The target is a DUF3293 domain-containing protein from Pinirhizobacter, and the sequence shown may be only one domain of it: MALVNAHDTAYRRTDYRVRLPRGGHASIRVDAPLPPELSAVIGEACWAIITGWNPGSVRQSPEVNRAAQRRLLGLLKAASPSVLWPSVGVGNQLWREASLFVVGIDAWRILAIAEACGQHAIVCGKGKARPALAWL
The starting binder is a nanobody, numbered here sequentially along its chain: EVQLVESGGGLVQTGDSLRLSCAASGSLSSGSIMAWFRQAPGKQRELVARVYPDGSTRYADFAKVRFTISRDTAKQTVYLQMSSLRPEDTAVYYCAVDEDFRDYWGQGTQVTVSS

Here is the predicted structure of the unmutated complex.
């Protein structure tokens, strides 16, 4: 709750560019329809965009953030997702944040992993529903 | 649709214990997360604790030592055992459920801890 107003706007303005395996990217935006390339891959499953960067919403050095992202990757791999692709959140002209697009992990497990990584919210959904924020 | 009813709040003294309960009506999947939040006067609502479907738990720092969350899956009920209560624990305590990324909230139960 405490983080909703300050970070809510930032999440809603962010373009989450998911790197596609054959090149290019597809964009996820909160409350916008999913692009067809991602809808096909998601099917009816749960999916999320999760970052390990800046745990607790405290800005960290690039080295710390890379280590946090490697930890997140390990946790997601252990949950045996059907899809796990790199993504980048693009905010204003200067802000970019590494993230991971994941499909096929149960909703509760996605939320548990994000919490273990110190995150206050994730962008997520199930099936064709529009991307939403889930606050931790 | 899920409806949540909290109970067990009240006026207690510093050092007392109190157990909150929250029962969910309607069907919850086996994948639901149940949680307690609280909101003190003039402050923002904050997480107290949550319990995941596999039984694992997470607590806010202020709650880690003094509070225990548990659930009874058969009764669709979540509990918050609060011990060694302090005046700063005075708040409305809210039950919450996350069902497939959808949040459901109770109306809250008042806990008041007198010095």
């Amino acid at each position: 709750m405490a983080l909703v107003n300050a970070h809510d706007t930032a999440y809603r303005r962010t373009d989450y560019r998911v790197r596609l395996p054959r090149g290019g990217h597809a964009s996820i935006r909160v409350d916008a329809p999913l692009p067809p390339e991602l809808s096909a891959v998601i099917g009816e499953a749960c999916w999320a965009i999760i970052t390990g960067w800046n745990p607790g919403s405290v800005r960290q050095s690039p080295e710390v953030n890379r280590a946090a992202q490697r930890r997140l990757l390990g946790l997601l791999k252990a949950a045996s997702p059907s899809v796990l692709w790199p993504s980048v959140g693009v905010g204003n002209q200067l802000w970019r944040e590494a993230s991971l697009f994941v499909v096929g992990i149960d909703a509760w497990r996605i939320l548990a992993i994000a919490e273990a990584c110190g995150q206050h919210a994730i962008v997520c959904g199930k099936g064709k529903a529009r991307p939403a924020l889930a606050w931790l | 649709e899920v409806q949540l009813v909290e109970s067990g709040g009240g006026l207690v003294q510093t050092g007392d214990s109190l157990r909150l309960s929250c029962a969910a009506s309607g069907s919850l999947s086996s994948g639901s997360i149940m949680a307690w939040f609280r909101q003190a006067p003039g402050k923002q609502r904050e997480l107290v604790a949550r319990v995941y479907p596999d039984g694992s738990t997470r607590y806010a720092d202020f709650a880690k030592v003094r509070f225990t969350i548990s659930r009874d899956t058969a009764k669709q009920t979540v509990y918050l055992q609060m011990s060694s209560l302090r005046p700063e624990d005075t708040a409305v305590y809210y039950c919450a459920v996350d069902e497939d990324f959808r949040d459901y909230w109770g109306q809250g139960t008042q806990v008041t801890v007198s010095s």
Every structure and every verdict below is computed; nobody has measured how tightly any of these proteins bind.

Take p.Arg58Thr, a change in CDR2 of the starting nanobody, which serves as the first current lead. The binder's Arg58 lies against the target's Glu115. Is the Thr58 design predicted to bind the target more tightly than the current lead does?

No, it is predicted to bind much less tightly, and Arg58 stays. The model gives no placement of Thr58 reliable enough to read contacts from. A likely reason is that threonine is short and uncharged, so it offers little to an acidic residue like Glu115.

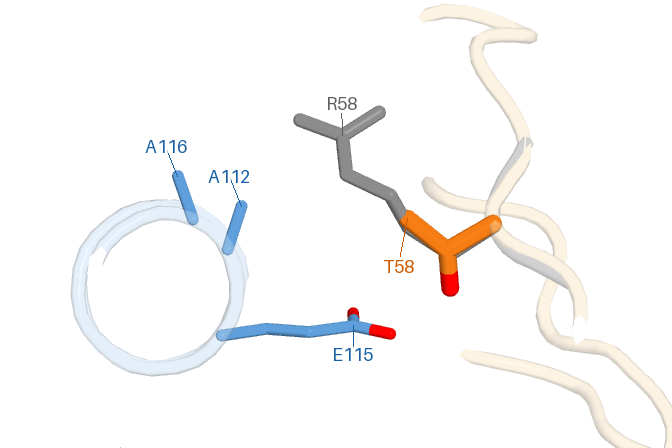
Close-up of p.Arg58Thr, the variant laid onto the earlier design's pose, with the old side chain in gray, the new one in orange and the target's Ala112, Glu115 and Ala116 in blue. Only one of the repeated predictions is pictured each time, with dashes for its possible hydrogen bonds; the discussion ignores those that don't recur across predictions.

Next comes p.Glu99Asp, in CDR3. The binder's Glu99 has no lasting contact with the target, and the change keeps the negative charge while shortening the side chain. Does the model expect tighter or looser binding?

Looser, and by a wide margin, so Glu99 is kept. Once again the variant has no dependable modelled pose. With no target contact at Glu99 to lose, the contacts do not explain this result.

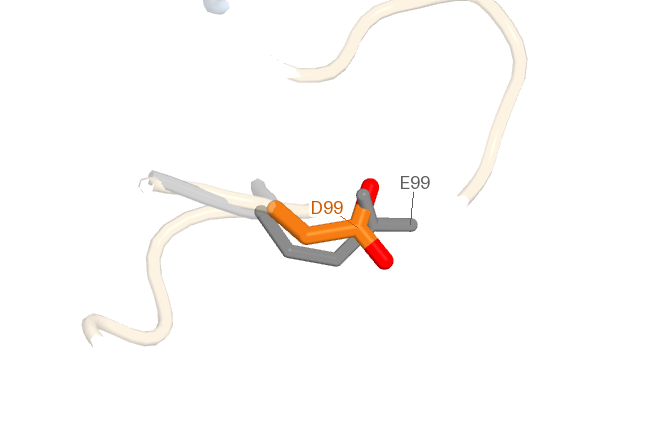
Close-up of p.Glu99Asp, the variant laid onto the earlier design's pose, with no target residue close enough to be drawn.

One position earlier in CDR3, p.Asp98Ser swaps a charged side chain for a small, neutral, polar one. The binder's Asp98 only grazes the target's Leu111. Would the Ser98 design be predicted to outcompete the current lead for the target?

Yes, plausibly it would, and the predicted gain is large. Ser98 is carried forward in the new lead. Its own contact is no richer than before, still a light touch on Leu111. The benefit may come from removing a negative charge that sat beside a greasy leucine.

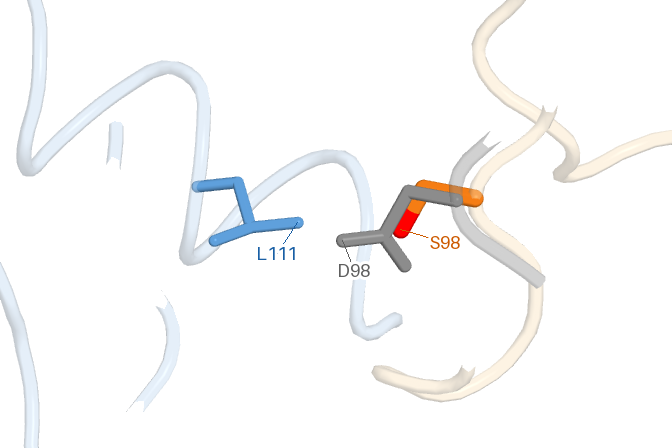
Close-up of p.Asp98Ser, showing the target's Leu111.

With Ser98 in place, p.Asp103Arg reverses the charge at another CDR3 position. The binder's Asp103 makes no steady contact with the target. Does this change impair the predicted binding?

No, predicted binding plainly improves, and Arg103 joins Ser98 in the current lead. The new side chain hydrogen-bonds to the backbone of the target's Trp135. Elsewhere, the binder's Arg50 now rests on Glu115 and its Phe101 reaches Ile122, while Arg58 gives up a salt bridge with Glu115. The longer, positively charged arginine probably helps by reaching a polar partner that aspartate did not.

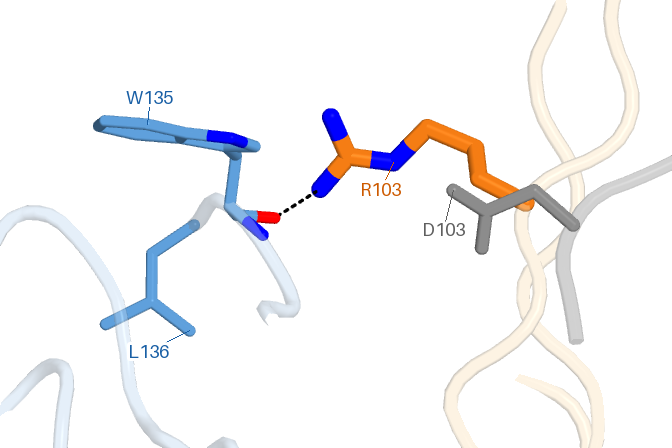
Close-up of p.Asp103Arg, showing the target's Trp135 and Leu136.

Now consider p.Ile33Trp, in CDR1. The binder's Ile33 nestles against the target's Trp108 and Leu111, and the change puts a much larger aromatic group there. Claim: this design and the current lead are predicted to bind the target about equally. True or false?

False; the variant is predicted to bind much worse, and Ile33 remains. Trp33 makes only slight contact with Trp108 and Leu111. Arg58 regains its salt bridge with Glu115, but Arg50 no longer rests on that residue. Tryptophan is probably too bulky for the space that isoleucine fills.

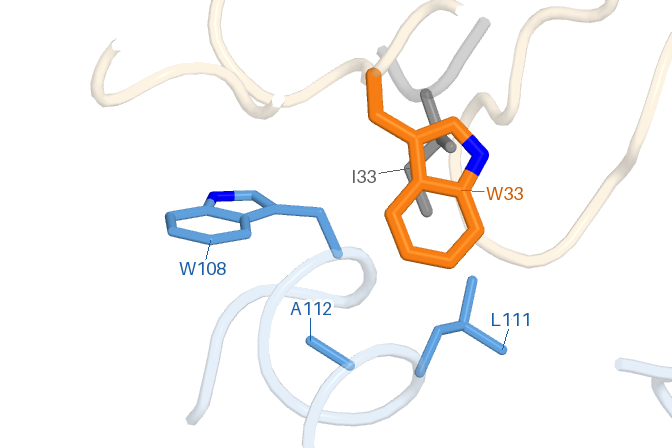
Close-up of p.Ile33Trp, showing the target's Trp108, Leu111 and Ala112.

What about p.Asp100Trp, in CDR3? The binder's Asp100 forms a salt bridge with the target's Lys126, and the change trades that charge for a large aromatic surface. Is the Trp100 design predicted to bind more tightly than the current lead does?

No, it is predicted to bind far less tightly, so Asp100 stays. Trp100 does gain broad contact with the target's Ala107, Ile110, Leu111, Ile122 and Cys124, and Arg58 recovers its salt bridge with Glu115. But the binder's Phe101 loses Cys46, Ala107 and Ile110, picking up only Ala132. The likely cost is the lost charge pairing with Lys126, along with Phe101's disturbed packing.

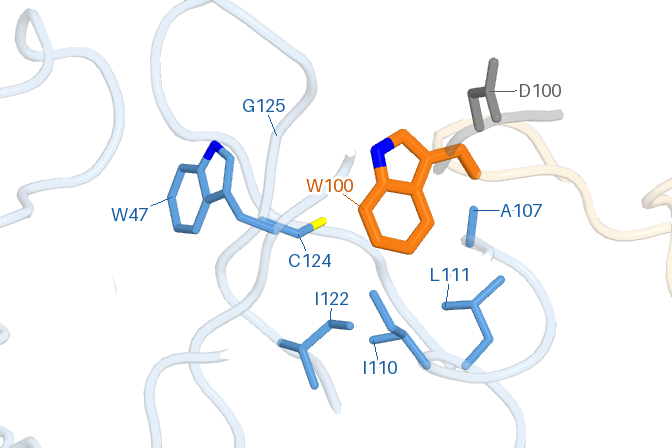
Close-up of p.Asp100Trp, showing the target's Trp47, Ala107, Ile110, Leu111, Ile122, Cys124 and Gly125.

In CDR1, p.Gly31Ile adds a greasy side chain where there was none. The binder's Gly31 just brushes the target's Trp108. Should predicted binding become tighter or looser?

Neither, really; the two are predicted to be about level, and the lead keeps Gly31. Ile31 does settle against Trp108, a sensible pairing of nonpolar groups. Yet the extra contact brings no predicted gain, and the contacts do not show why.

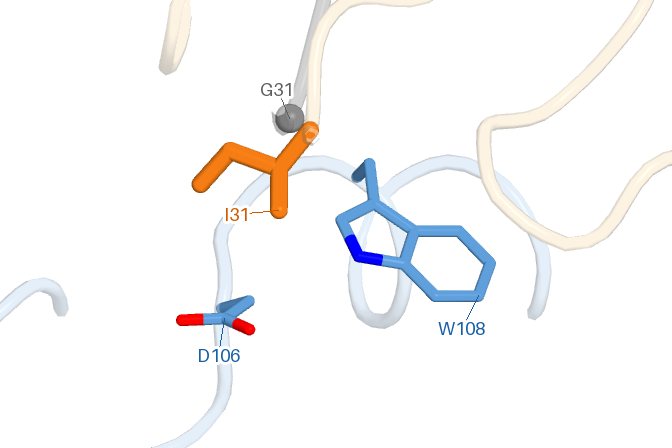
Close-up of p.Gly31Ile, showing the target's Asp106 and Trp108.

The binder's Phe101, in CDR3, sits among the target's Cys46, Ala107, Ile110, Leu111, Ile122, Cys124, Gly125 and Ala134. The change p.Phe101Val keeps the side chain nonpolar but makes it much smaller. Would this design be predicted to outcompete the current lead?

No, plausibly it would lose, and by a large predicted margin. Phe101 is retained. Val101 keeps Cys124 and adds Ala132, but the other contacts disappear. Valine is probably too small to fill the space that the phenylalanine ring occupies.

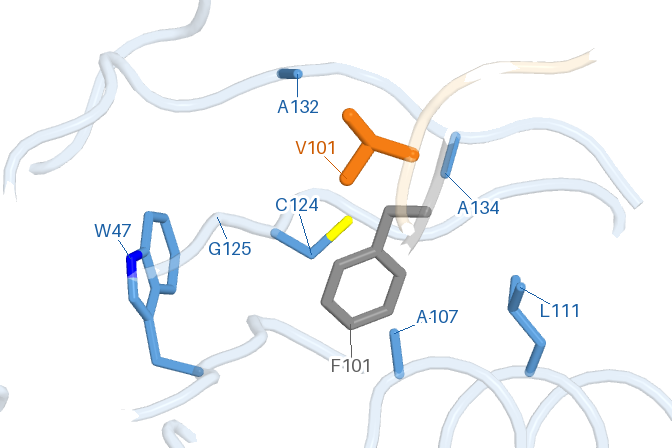
Close-up of p.Phe101Val, showing the target's Trp47, Ala107, Leu111, Cys124, Gly125, Ala132 and Ala134.

Return to position 103, where the lead's Arg103 hydrogen-bonds to the backbone of the target's Trp135. The change p.Arg103Phe replaces that charged side chain with an aromatic, nonpolar one. Does it impair the predicted binding?

Yes, predicted binding is plainly impaired, and Arg103 holds its place. Phe103 has only a faint contact with Trp135, and the renewed salt bridge between the binder's Arg58 and Glu115 does not make up the difference. Phenylalanine's side chain cannot hydrogen-bond as arginine's does, which probably accounts for the loss.

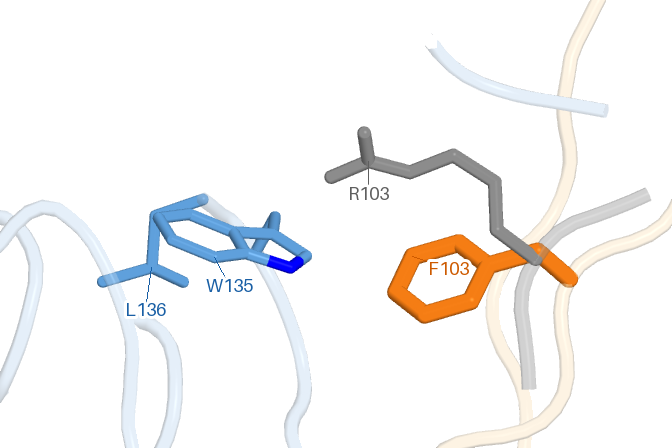
Close-up of p.Arg103Phe, showing the target's Trp135 and Leu136.

Position 101 comes up again with p.Phe101Gly, which removes the side chain altogether. In the current lead, Phe101 still touches the target's Cys46, Ala107, Ile110, Leu111, Ile122, Cys124, Gly125 and Ala134. Claim: the two designs are predicted to bind about equally. True or false?

False; the glycine variant is predicted to bind much worse, and Phe101 stays. No trustworthy modelled pose emerges for Gly101. The simplest inference is that glycine leaves nothing to fill this nonpolar site.

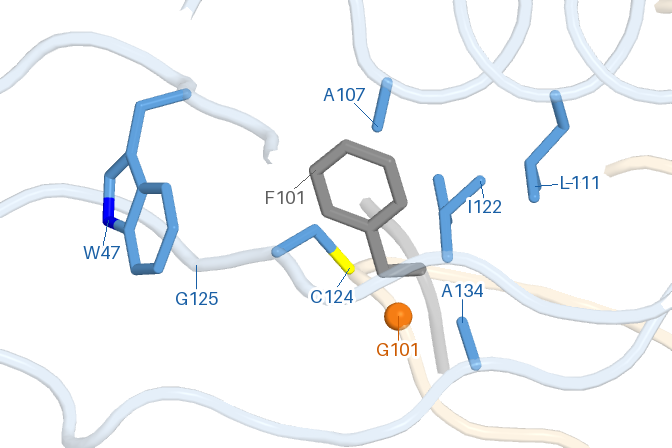
Close-up of p.Phe101Gly, showing the target's Trp47, Ala107, Leu111, Ile122, Cys124, Gly125 and Ala134.

A different nonpolar residue is tried at position 100 with p.Asp100Ile. The binder's Asp100 still holds its salt bridge with the target's Lys126. Is the Ile100 design predicted to bind more tightly than the current lead?

No, much less tightly in the prediction, and Asp100 is kept. Ile100 gains Ala107, Leu111, Cys124 and Ala134, but the whole modelled pose shifts. Phe101 exchanges Cys46 and Ala107 for Ala132 and Leu133, and Arg58 leaves Glu115. As with tryptophan here, added greasy contact probably does not repay the loss of a charge facing Lys126.

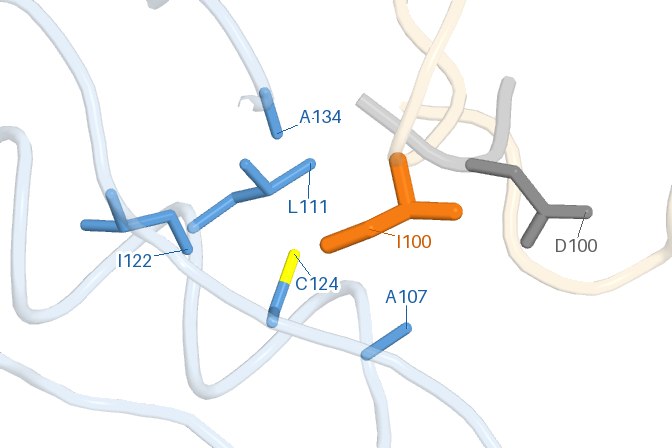
Close-up of p.Asp100Ile, the old binder laid onto the new pose, showing the target's Ala107, Leu111, Ile122, Cys124 and Ala134.

Back in CDR2, p.Arg58His substitutes a smaller side chain that can still hydrogen-bond. The lead's Arg58 rests against the target's Glu115. Would predicted binding be tighter or looser?

Neither, to any clear degree; the designs are predicted to be about equal, and Arg58 remains. His58 also lies against Glu115 and adds a hydrogen bond to it. Histidine probably succeeds where threonine did not because it keeps a larger polar group facing the acid.

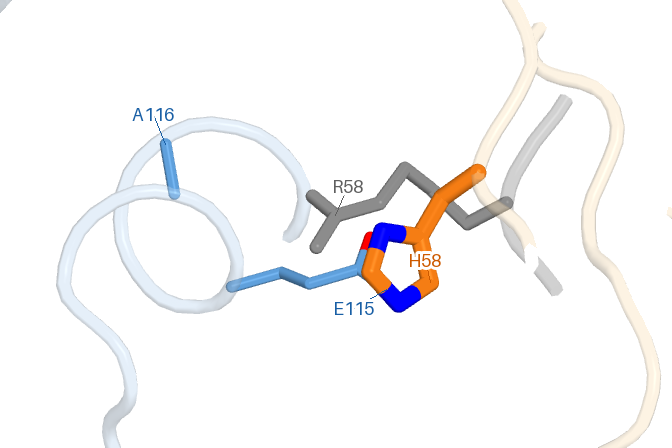
Close-up of p.Arg58His, showing the target's Glu115 and Ala116.

The binder's Pro53, also in CDR2, lies on the target's Trp108. The change p.Pro53Gly takes its ring away. Would the Gly53 design be predicted to outcompete the current lead?

No, plausibly it would lose heavily, so Pro53 is retained. Gly53 hardly meets Trp108. Without a side chain, glycine probably offers too little nonpolar surface to the tryptophan.

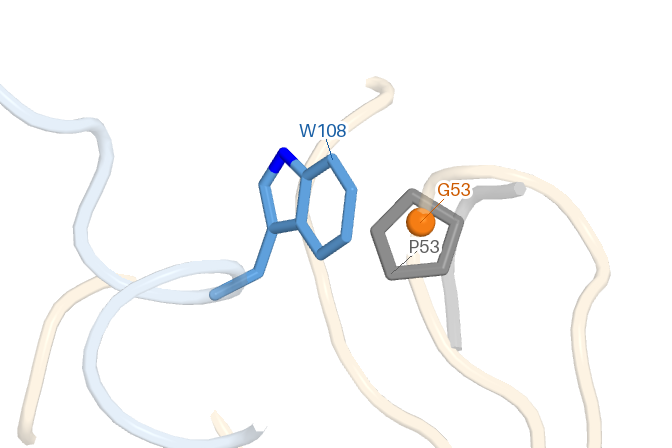
Close-up of p.Pro53Gly, showing the target's Trp108.

Its neighbor, the binder's Tyr52, touches the target's Trp108 and Ala112 and hydrogen-bonds to Glu115. The change p.Tyr52Asp replaces a large aromatic side chain with a small acidic one. Does it impair the predicted binding?

Yes, severely according to the prediction, and Tyr52 stays. Asp52 still meets Trp108, but the contact with Ala112 and the hydrogen bond to Glu115 are gone, and the binder's Arg58 no longer rests on Glu115. A likely cause is that an acid is a poor neighbor for the target's own acid and lacks tyrosine's aromatic surface.

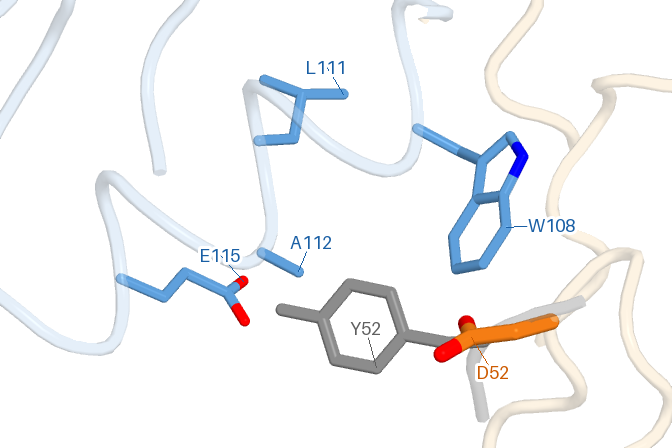
Close-up of p.Tyr52Asp, showing the target's Trp108, Leu111, Ala112 and Glu115.

Position 98 gets another look with p.Ser98Arg, which introduces a long, positively charged side chain. In the current lead, Ser98 has no steady contact with the target. Claim: the variant and the lead are predicted to bind about equally. True or false?

False; the variant is predicted to bind better, by a plain margin. Arg98 is carried forward alongside Arg103. It lies against the target's Leu111 and hydrogen-bonds to the backbone of Trp135. The binder's Gln44 also meets Met1, and Arg58 forms a salt bridge with Glu115. Arginine's greater reach probably lets it make contacts that serine is too short for.

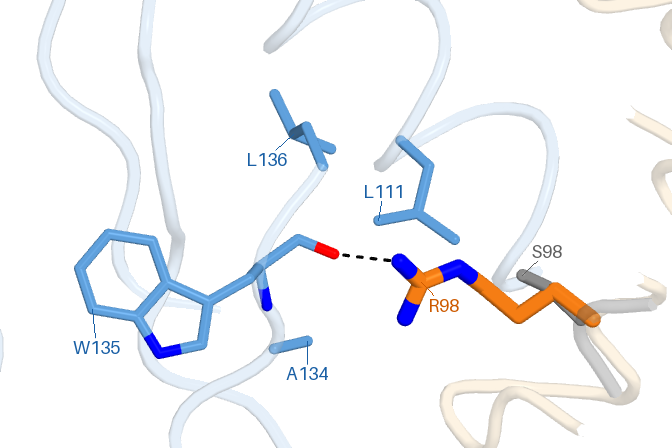
Close-up of p.Ser98Arg, showing the target's Leu111, Ala134, Trp135 and Leu136.

In CDR2, p.Asp54Lys turns a negative charge into a positive one. The binder's Asp54 lies against the target's Trp108. Is the Lys54 design predicted to bind more tightly than the current lead?

No, just about as tightly in the prediction, and Asp54 is kept. Lys54 rests on Trp108 as well. Since the contact survives the reversal, charge probably matters little at this position.

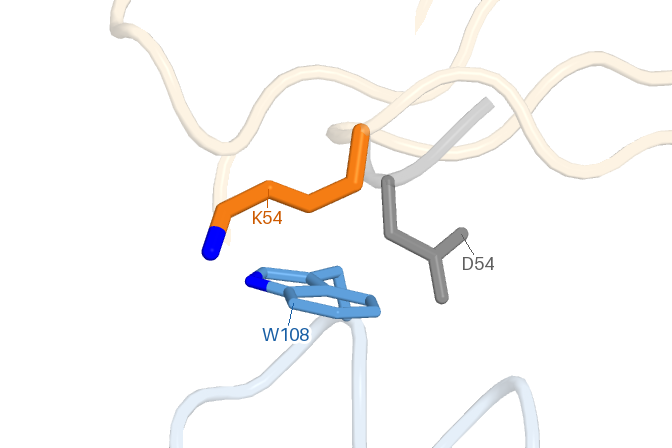
Close-up of p.Asp54Lys, showing the target's Trp108.

With Arg98 now in the lead, touching the target's Leu111 and hydrogen-bonding to the backbone of Trp135, p.Arg98Glu puts an acid at that position. Is tighter or looser binding predicted?

Looser, by a plain margin, and Arg98 remains. Glu98 barely reaches Leu111 and loses the hydrogen bond to Trp135. The binder's Gln44 also drops Met1, and Arg50 no longer rests on Glu115. The likely reason is again that a negative charge suits this spot poorly.

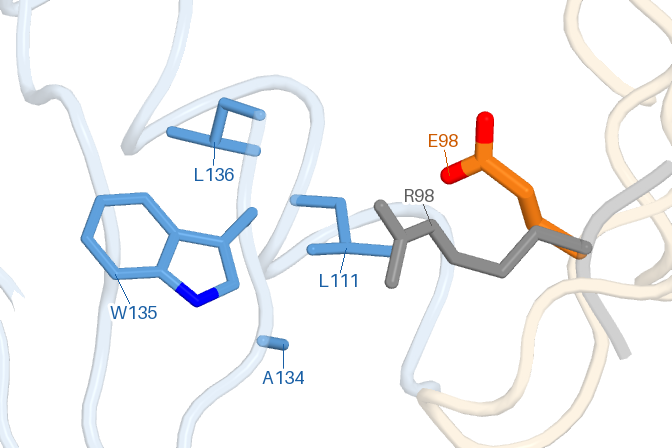
Close-up of p.Arg98Glu, showing the target's Leu111, Ala134, Trp135 and Leu136.

Which design, then, is predicted to be best overall? It is the starting nanobody carrying p.Asp98Arg/p.Asp103Arg, with position 98 having passed through serine on the way. It is predicted to bind far better than the start, and its modelled interface is a confident one: EVQLVESGGGLVQTGDSLRLSCAASGSLSSGSIMAWFRQAPGKQRELVARVYPDGSTRYADFAKVRFTISRDTAKQTVYLQMSSLRPEDTAVYYCAVREDFRRYWGQGTQVTVSS

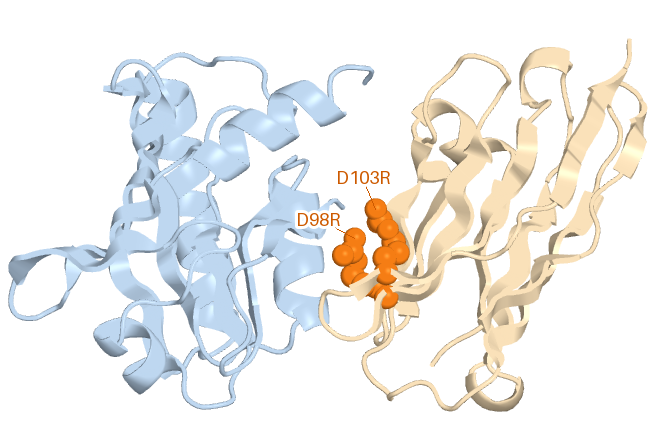
The whole final complex, with the target in pale blue, the binder in pale orange and the side chains that differ from the start as orange spheres.

So what does this target want from a binder? The predictions favor a nonpolar core: Phe101 filling the site around the target's Cys46, Leu111 and Cys124, with Ile33 on Trp108 and Leu111, and Pro53 on Trp108. Cutting Phe101 or Pro53 down, or enlarging Ile33 to tryptophan, is predicted to cost a great deal. Tyr52 pairs aromatic surface with a hydrogen bond to Glu115, and aspartate is a poor stand-in.

Around that core, charge matters. The predictions favor a basic or hydrogen-bonding side chain at 58, facing Glu115: arginine and histidine look equivalent, threonine does not. They favor an acid at 100, facing Lys126, over the large nonpolar residues tried. At 98 and 103 they favor arginine, which reaches the backbone of Trp135; acids look unfavorable at 98, and at 103 both aspartate and phenylalanine rank below arginine.

Positions 31 and 54 look tolerant of the single change tried at each. Glu99 is best left alone, although its importance remains unexplained.